# Reading a nanobody interface on a *Streptococcus merionis* regulator

## The site and the starting binder

One tyrosine sets this site apart: it is the only aromatic residue in a patch made mostly of acids and small polar residues, with a single lysine among them. The target is a putative transcriptional regulator from *Streptococcus merionis*, and the binder is a nanobody that meets the patch mainly through its three CDR loops.

Target sequence: MKKENLTTFIASRIRTLRKEKRYSQEKLAVDSGLDPRYVNKFENGRYNARLETIDKLLETLETSYSEFFQFDLQINQRELNQLLQILSEMPEEEQHEKLKAILTLLKS

Starting nanobody: QVQLVESGGGSVQAGGSLRLSCAASGSISSFRRIGWYRQAPGKQRELVAAIDSDGTTAYADFVKGRFTISRDNAKNTVYLQMNSLKPEDTAVYYCKASRLNPYDYRERVRYWGQGTQVTVSS

Structure prediction before any mutation:
């Protein structure tokens, strides 16, 4: 049985993203400046990776921290994700005004 | 806003050498990775070489020791020395830099140069 911990979560996310971007384990490792076998060993539970090493893998995969960690949003909330993205691109004062308007609409 | 300007491309015979330069309009020490990518006609853009903020380097497998990436922080410039060039190295070479978004560390910001053509004749 796999141990449910942060290392297992990170290894699983790396494997998923690597396959989506069509990287072999070797190519991802080499393009990240790591030993060619590193990603294979990491994905199979042979290593506890340093945070710096994970950051190199994410840089190669062109993956943001928000995409990588995917905390706490339901699949059925695609529109919520779009809204949050739009809000995050504006200044905080404008975010506040837009959120108040949305809340007013929803309460009616 | 950071601008990246490539130079040093051109035509060369197989076996020859070229040195590409990528000059940044801002400090290159703020980037997590600066590197070179290439795209041949009809092919996907692919990594050639990169240098990370900790000074470590990455090279695509096809480089096989022929290319060397380096940087000069005082000049805000990254170089790609390309030796033993082959016709299959013919492509547009792009400089790319990336860092965390300073307003949202959950996201990254990426900058691309305009590209410089490298043509290697047999």
């Amino acid at each position: 049985m796999k141990k449910e911990n942060l290392t297992t979560f990170i290894a699983s996310r790396i494997r998923t993203l690597r396959k989506e971007k069509r990287y072999s384990q070797e190519k991802l490792a080499v393009d990240s400046g790591l030993d060619p076998r590193y990603v294979n060993k990491f994905e199979n539970g042979r290593y506890n990776a340093r945070l710096e090493t994970i950051d190199k893998l994410l840089e190669t995969l062109e993956t943001s921290y928000s995409e990588f960690f995917q905390f706490d949003l339901q699949i059925n909330q695609r529109e919520l994700n779009q809204l949050l993205q739009i809000l995050s691109e504006m200044p905080e004062e404008e975010q506040h005004e837009k959120l108040k308007a949305i809340l007013t609409l929803l309460k009616s | 806003q950071v601008q990246l300007v490539e130079s040093g491309g051109g035509s060369v015979q197989a076996g020859g050498s070229l040195r590409l330069s990528c000059a940044a309009s801002g400090s290159i020490s703020s980037f997590r990775r600066i590197g070179w990518y290439r795209q041949a006609p009809g092919k996907q853009r692919e990594l050639v070489a990169a240098i990370d903020s900790d000074g470590t380097t990455a090279y695509a497998d096809f480089v096989k020791g022929r290319f060397t990436i380096s940087r000069d922080n005082a000049k805000n410039t990254v170089y790609l020395q390309m030796n033993s060039l082959k016709p299959e190295d013919t492509a547009v070479y792009y400089c790319k830099a990336s860092r965390l978004n300073p307003y949202d560390y959950r996201e990254r910001v990426r900058y691309w140069g305009q590209g410089t053509q490298v043509t290697v004749s047999s």

Residues are numbered sequentially along each chain. The target's tyrosine is Tyr65, its acids are Asp31, Asp55, Glu59 and Glu62, and its lysine is Lys56. Every swap below is in the binder.

Nothing here has been measured at the bench: a prediction model supplies the structures, and its judgment of each interface, not an assay, decides how each round comes out.

## CDR3 and CDR1 against the acids

Round 1 makes two swaps in CDR3, Ser98 to Leu and Arg108 to Tyr. In the starting design, Ser98 hydrogen-bonds to the target's Glu59. Arg108 forms salt bridges with Asp55 and Glu59 and hydrogen-bonds to the backbone of Thr63.

Here's my read on this pair: probably a large loss in affinity, so the baseline stays as it is. The model finds no placement it trusts for either new side chain, so the contacts can't say which swap matters.

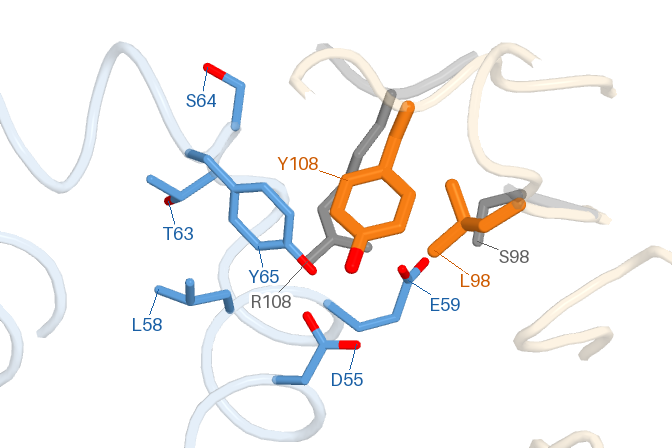
Ser98 to Leu and Arg108 to Tyr near target residues Asp55, Glu59 and Thr63, laid onto the earlier pose, with old side chains gray, new ones orange and target residues blue. Only one of the repeated predictions is pictured each time, with dashes for its possible hydrogen bonds; the discussion ignores those that don't recur across predictions.

Round 2 swaps Arg32 to Asn in CDR1 and Arg110 to Asn in CDR3. Arg32 has a salt bridge with Asp55; Arg110 packs against Glu62 and hydrogen-bonds to its backbone.

Under these two swaps, the predicted affinity hardly moves, and the baseline is kept. Asn32 only grazes Glu59, and Asn110 holds no lasting contact. Perhaps neither arginine is decisive in this particular background.

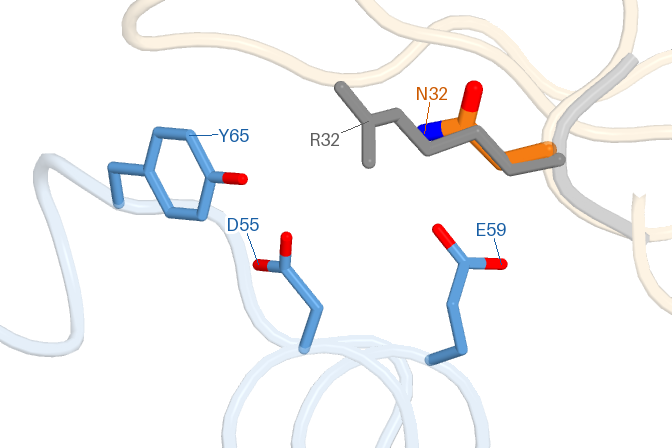
Arg32 to Asn beside target residues Asp55, Glu59 and Tyr65.

Round 3 repeats Ser98 to Leu and Arg108 to Tyr and adds Ser53 to Arg in CDR2. Ser53 has no steady partner on the target; the other two have the contacts described in round 1.

What happens to predicted binding with this trio is that it goes down, a long way, and none of it is carried forward. Again the model offers no reliable placement. All we can say is that an extra positive charge at 53 doesn't rescue the pair.

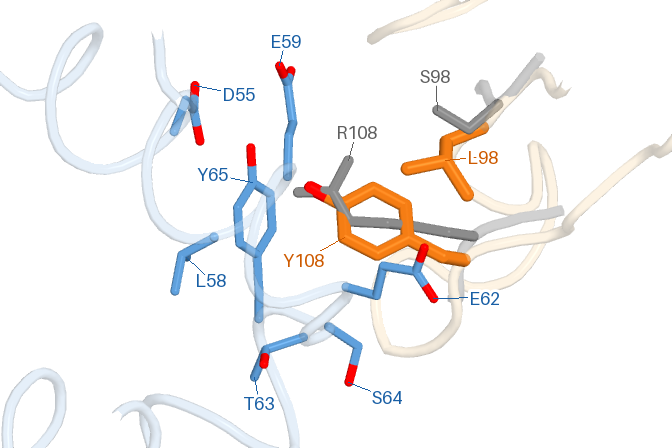
Ser98 to Leu and Arg108 to Tyr, shown with target residues Asp55, Glu59, Glu62 and Thr63.

## CDR2 over Lys56

Round 4 swaps Asp52 to Phe in CDR2 and, once more, Ser98 to Leu in CDR3. Asp52 forms a salt bridge with the target's Lys56, and Ser98 hydrogen-bonds to Glu59.

The binder bearing both swaps is predicted to stick to the target better than the baseline, so it becomes the new baseline. Phe52 packs against Ser32, Lys56 and Glu59, and Leu98 packs against Glu59. The binder's Arg32 now reaches Glu59 as well, while Arg110 gives up its packing and backbone hydrogen bond at Glu62. The larger nonpolar surface probably helps, though the two swaps can't be separated.

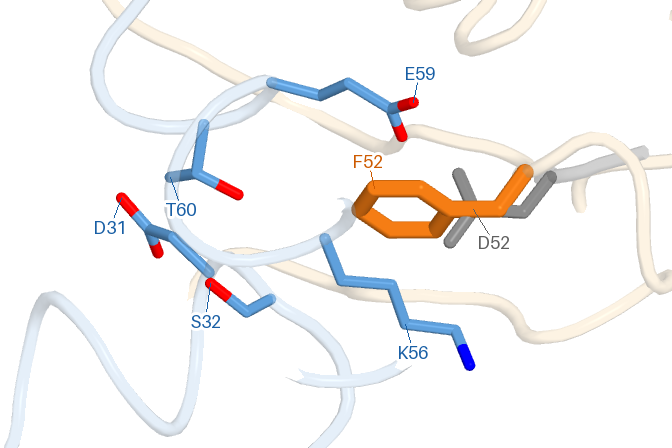
Asp52 to Phe among target residues Ser32, Lys56 and Glu59.

Round 5 stays in CDR2, with Thr56 to Phe and Ala58 to Leu. Thr56 packs against Gly33 and Lys56; Ala58 packs against Asp31.

Scoring this pair suggests much poorer binding to the target, and the baseline holds. There is no dependable pose to inspect. Both new side chains are much bulkier than the old ones, so crowding is a reasonable guess.

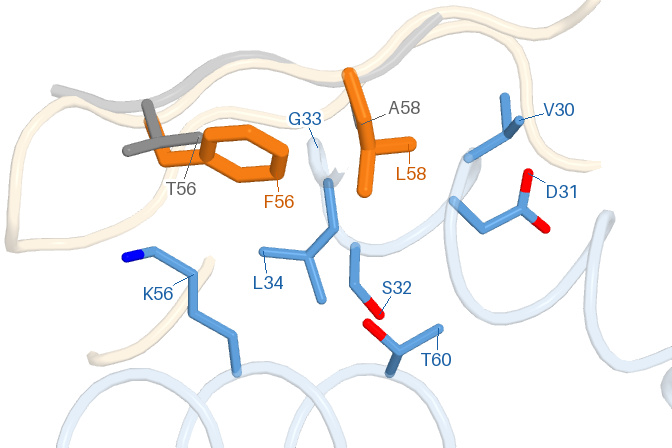
Thr56 to Phe and Ala58 to Leu near target residues Asp31, Gly33 and Lys56, laid onto the earlier pose.

## Around Tyr65 and Glu62

Round 6 swaps Leu100 to Ser and Tyr105 to Asn, both in CDR3. Leu100 packs against the target's Tyr65, which Tyr105 touches only lightly.

The double variant's predicted grip on the target is looser than before, and the baseline stays. Asn105 gains hydrogen bonds to Ser64 and Ser66 and packs against Glu67, but Ser100 finds no steady partner. The whole pose shifts, and Arg106 loses its backbone pairing with Tyr65 and Ser66. A small polar serine probably offers Tyr65 too little to pack against.

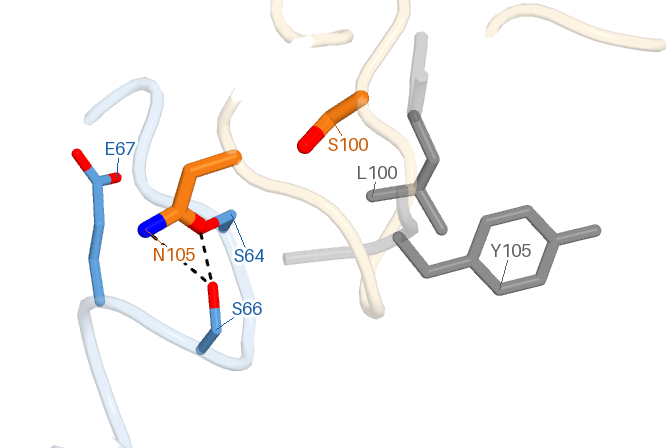
Leu100 to Ser and Tyr105 to Asn near target residues Ser64, Ser66 and Glu67, with the old binder laid onto the new pose.

Round 7 joins Thr56 to Tyr in CDR2 with Lys96 to His in CDR3. Thr56 still packs against Gly33 and Lys56, and Lys96 forms a salt bridge with Glu62.

Here's my read on the combination: probably a large loss in affinity, with nothing carried forward. The model can't place either side chain with confidence. Histidine is usually less positively charged than lysine, so a weaker match to Glu62 may contribute, but Tyr56 is an equal suspect.

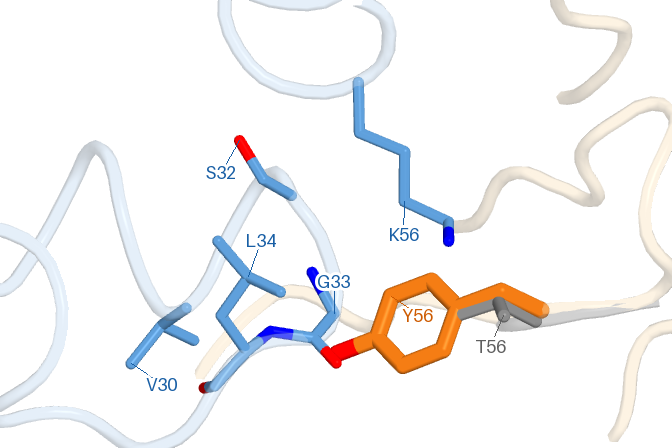
Thr56 to Tyr near target residues Ser32, Gly33 and Lys56, laid onto the earlier pose.

Round 8 swaps Arg108 to Tyr and Arg110 to Lys. Arg108 now has a salt bridge with Glu59, packs against Ser64 and hydrogen-bonds to the backbone of Thr63; Arg110 has a salt bridge with Glu62.

Under this pair, the predicted affinity moves upward, and both swaps join the baseline. Tyr108 packs against Glu59, Glu62, Thr63 and Ser64 and keeps the bond to Thr63's backbone. Lys110 keeps its salt bridge and also packs against Glu62. The broader packing is a likely contributor. Tyr108 belonged to two losing sets earlier, so its value seems to depend on its surroundings.

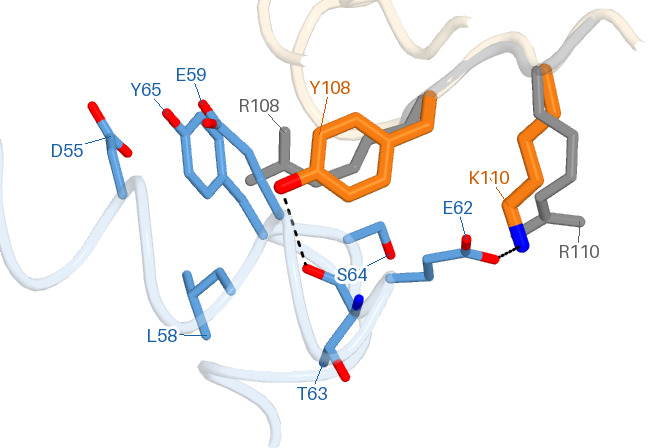
Arg108 to Tyr and Arg110 to Lys among target residues Glu59, Glu62, Thr63 and Ser64.

## Arg33, Glu107 and Ala58

Round 9 swaps Arg33 to Tyr in CDR1 and Phe52 to Leu in CDR2. Arg33 hydrogen-bonds to the backbone of Asp31 and packs against Glu59 and Thr60; Phe52 packs against Ser32, Lys56 and Glu59.

What happens to predicted binding with these two is that it goes down sharply, and the baseline is unchanged. No trustworthy pose emerges. Tyrosine lacks arginine's positive charge, which may matter beside so many acids, but the leucine could be just as responsible.

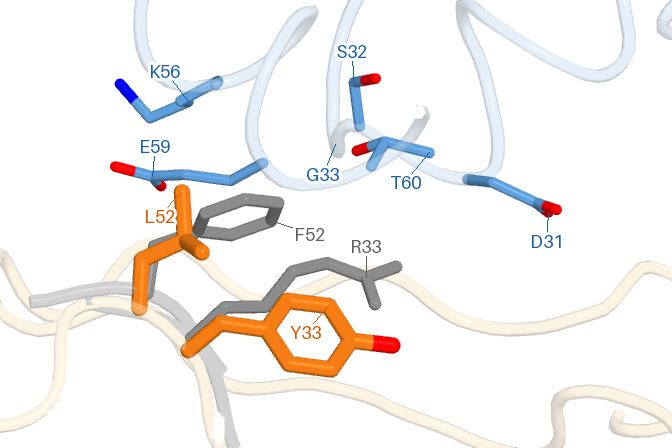
Arg33 to Tyr and Phe52 to Leu near target residues Asp31, Lys56, Glu59 and Thr60, laid onto the earlier pose.

Round 10 returns Leu98 to Ser and swaps Glu107 to Gly. Leu98 packs against Glu59, and Glu107 hydrogen-bonds to Ser66.

The binder bearing this pair is predicted to stick to the target far worse than the baseline, which stays in place. Ser98 makes no steady contact, and Gly107 just brushes Ser64. Arg106 also loses its backbone pairing with Tyr65 and Ser66. Glycine has no side chain to replace glutamate's hydrogen bond, a plausible part of the cost.

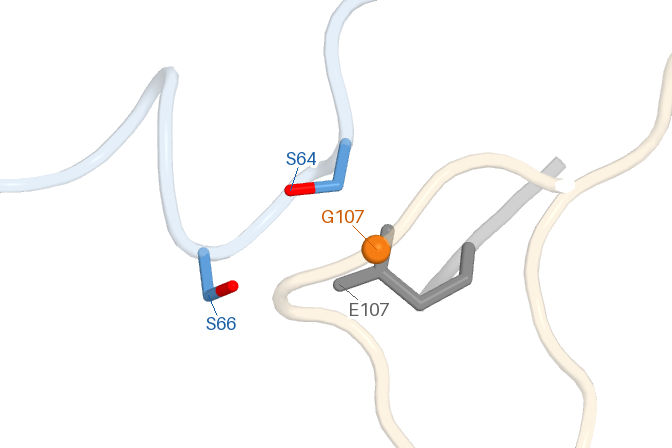
Glu107 to Gly beside target residues Ser64 and Ser66.

Round 11 swaps Ala58 to Gly, Tyr105 to Phe and Lys110 to Arg. Ala58 packs against Asp31, Tyr105 lightly touches Tyr65, and Lys110 both packs against Glu62 and forms a salt bridge with it.

Scoring the trio suggests much poorer binding to the target, so the baseline remains. Gly58 makes only faint contacts, Phe105 behaves like Tyr105, and Arg110 keeps the salt bridge while adding a hydrogen bond to Glu62's backbone. Arg33 loses its contacts with Asp31 and Thr60. These changes don't fully explain so large a drop.

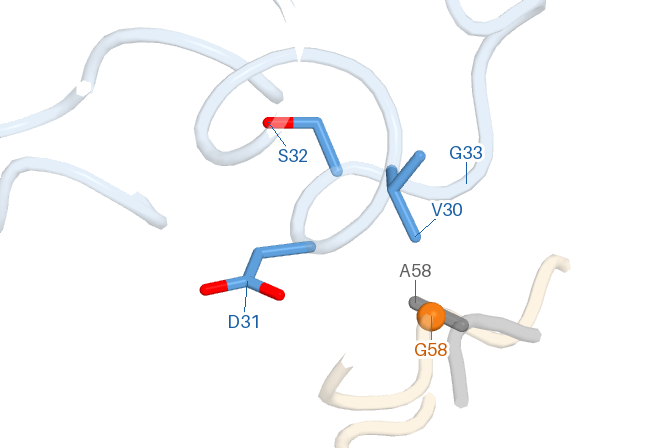
Ala58 to Gly near target residues Val30, Asp31 and Gly33.

## CDR3 along Tyr65 and Ser66

Round 12 swaps Ile34 to Thr in CDR1, and Arg99 to Leu and Leu100 to Phe in CDR3. Ile34 and Arg99 have no steady target contact; Leu100 packs against Tyr65.

The triple variant's predicted grip on the target is tighter than before, and all three swaps are carried forward. Thr34 and Leu99 still touch nothing steadily, while Phe100 packs against Tyr65 as leucine did. An aromatic partner for Tyr65 may help, but the contacts don't isolate the source of the gain.

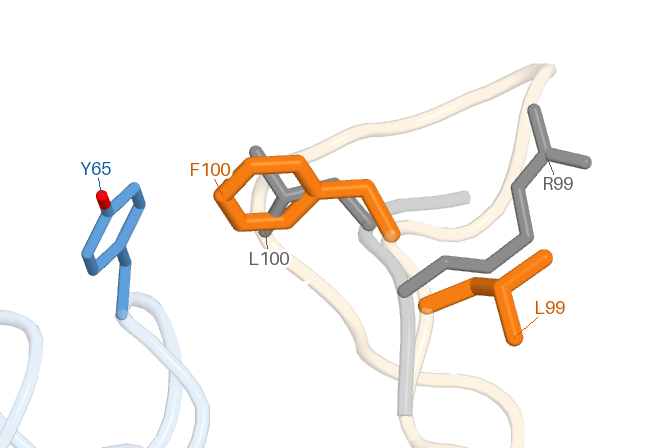
Arg99 to Leu and Leu100 to Phe beside the target's Tyr65.

Round 13 swaps Thr56 to Leu, Arg106 to His and Tyr108 to Arg. Thr56 packs against Gly33 and Lys56, Arg106 pairs through its backbone with Tyr65 and Ser66, and Tyr108 packs against Glu59, Glu62, Thr63 and Ser64.

Here's my read on the three together: probably a loss in affinity, leaving the baseline alone. Leu56 keeps the old contacts, but His106 only skims Ser64 and Ser66. Arg108 bonds to Thr63's backbone yet no longer packs against Glu59 or Glu62. The lost backbone pairing is one likely cost.

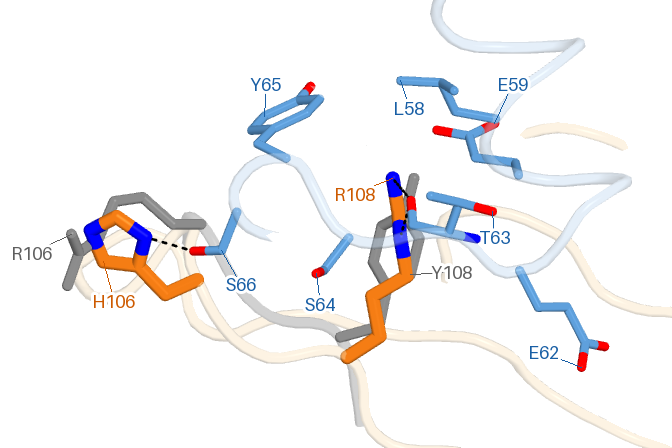
Arg106 to His and Tyr108 to Arg near target residues Glu59, Glu62, Thr63 and Ser66.

Round 14 swaps Arg33 to Lys and Glu107 to Asn. Arg33 hydrogen-bonds to Asp31's backbone and packs against Glu59 and Thr60; Glu107 hydrogen-bonds to Ser64 and Ser66.

Under this pair, the predicted affinity moves downward, and neither swap is kept. Lys33 gains a salt bridge with Glu62 and a hydrogen bond to Glu59's backbone, but leaves Asp31 and Thr60. Asn107 keeps only Ser66. Preserving the charge at 33 apparently isn't enough to offset the other changes.

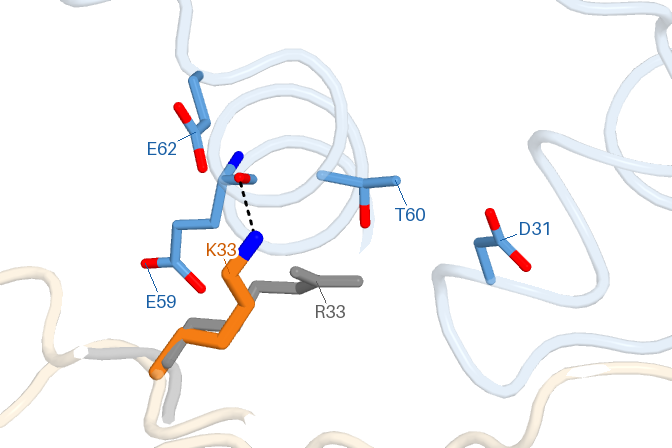
Arg33 to Lys among target residues Asp31, Glu59, Thr60 and Glu62.

## The Asp55 and Lys56 corner

Round 15 swaps Arg32 to Lys and Thr56 to Ser. Arg32 has salt bridges with Asp55 and Glu59 and packs against Glu59; Thr56 packs against Gly33 and Lys56.

What happens to predicted binding with this pair is that it goes down steeply, and the baseline stands. Lys32 only packs against Glu59, and Ser56 hydrogen-bonds to Lys56. Losing both salt bridges may hurt here, even though losing Arg32 made little difference in round 2.

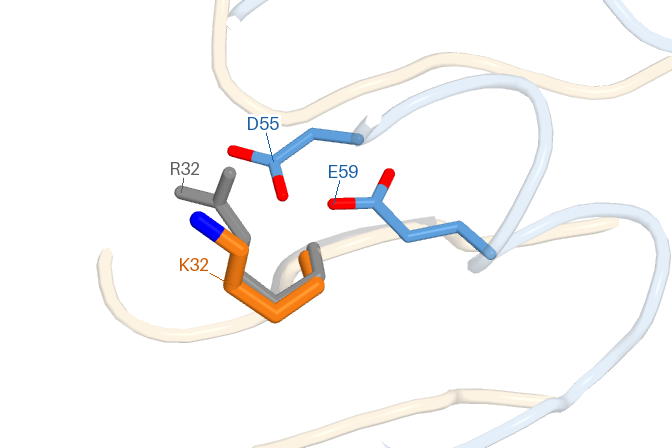
Arg32 to Lys beside target residues Asp55 and Glu59.

Round 16 swaps Asp54 to Gln in CDR2 and Leu98 to His in CDR3. Asp54 forms a salt bridge with Lys56, and Leu98 packs against Glu59.

The binder bearing both is predicted to stick to the target far worse than the baseline, which is retained. The pose shifts: Gln54 packs against Glu52 and Lys56 and bonds to Glu52's backbone, while His98 moves to Glu62. Neutral glutamine can't replace aspartate's salt bridge to lysine, a likely part of the loss.

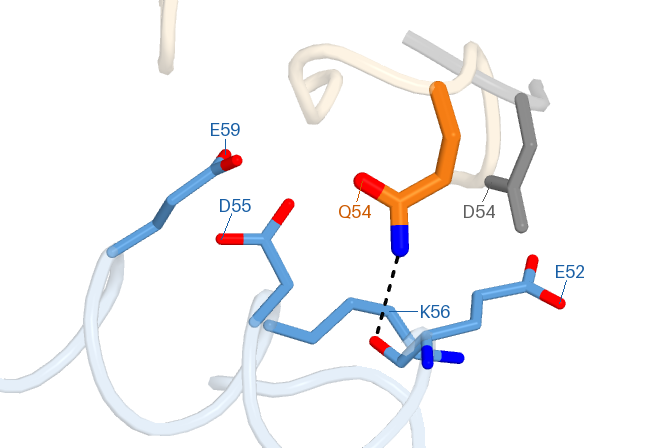
Asp54 to Gln near target residues Glu52, Lys56 and Glu59.

Round 17 swaps Thr56 to Asn and Lys110 to Asp. Thr56 packs against Gly33 and Lys56; Lys110 has its salt bridge with Glu62.

Scoring this pair suggests poorer binding to the target, and the baseline doesn't change. Asn56 keeps Lys56 but drops Gly33. Asp110 sits close to Glu62, and repulsion between the two negative charges probably contributes.

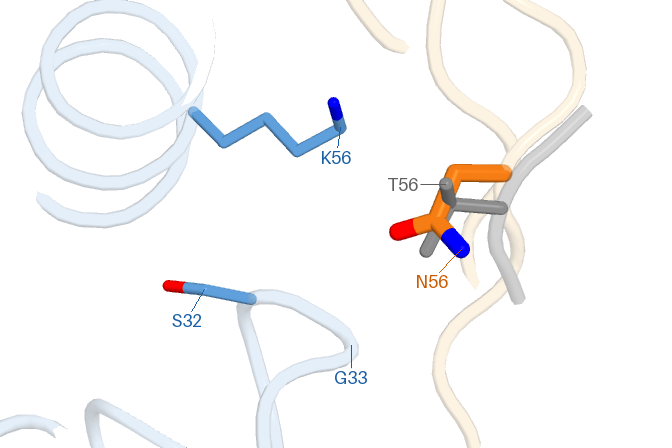
Thr56 to Asn beside target residues Gly33 and Lys56.

Round 18 swaps Thr56 to Trp and Tyr108 to Lys. Thr56 packs against Gly33 and Lys56, and Tyr108 against Glu59, Glu62, Thr63 and Ser64.

This variant's predicted grip on the target is far looser than before, so neither swap is carried forward. Trp56 keeps its neighbors and bonds to Ser32's backbone. Lys108 gains a salt bridge with Glu67 but lies near the target's Lys21, an unfavorable match of charges. The pose shifts, costing Phe100 its packing on Tyr65 and Arg106 its backbone pairing.

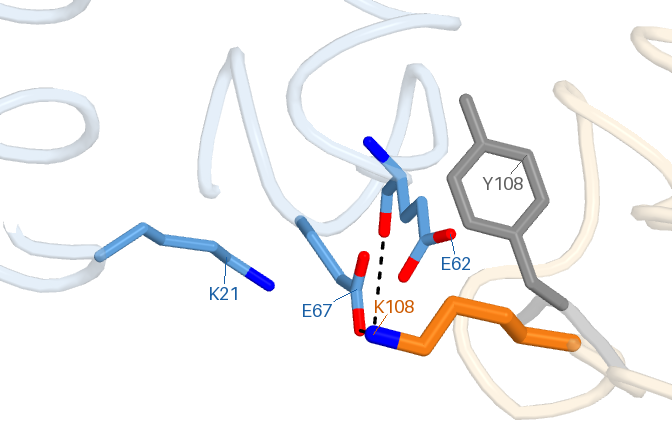
Tyr108 to Lys near target residues Lys21, Glu62 and Glu67, with the old binder laid onto the new pose.

## The whole interface

The best design overall is the baseline set in round 12. It carries Ile34 to Thr, Asp52 to Phe, Ser98 to Leu, Arg99 to Leu, Leu100 to Phe, Arg108 to Tyr and Arg110 to Lys, and is predicted to bind far better than the start.

Final nanobody: QVQLVESGGGSVQAGGSLRLSCAASGSISSFRRTGWYRQAPGKQRELVAAIFSDGTTAYADFVKGRFTISRDNAKNTVYLQMNSLKPEDTAVYYCKALLFNPYDYREYVKYWGQGTQVTVSS

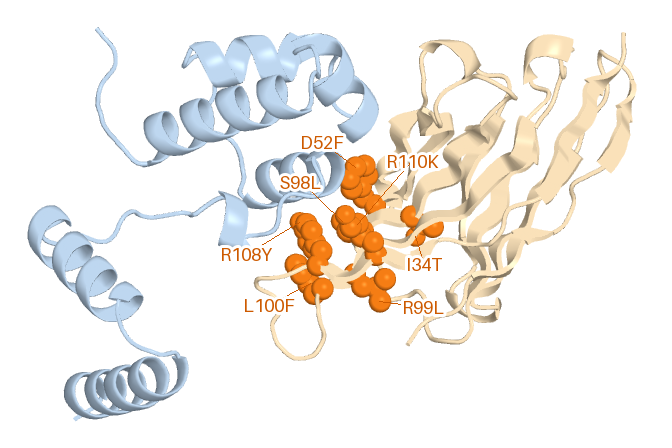
The whole final complex, with the target pale blue, the binder pale orange and the side chains that differ from the start as orange spheres.

## What this target wants from a binder

The predictions favor positive charge facing the acids. Arg32 serves Asp55 and Glu59, Arg33 lies by Asp31 and Glu59, and Lys96 and Lys110 pair with Glu62. Avoid a negative charge at 110. Lysine is a doubtful stand-in for arginine at 32 or 33, though each was tested only alongside another swap.

Opposite Lys56, they favor an acid at 54 and a broad aromatic at 52. Threonine at 56 and alanine at 58 look like the safest choices: larger and smaller replacements all fall in losing sets, though never alone.

In CDR3, they favor a nonpolar residue at 100 for Tyr65, with phenylalanine in the best design, and leucine at 98 once Phe52 is present. Tyr108 suits the later backgrounds but not the starting one. Keep Arg106, whose backbone pairs with Tyr65 and Ser66, and Glu107, which bonds to Ser64 and Ser66. Above all, judge each side chain in its setting, since the same swap can sit in a losing set and later in a winning one.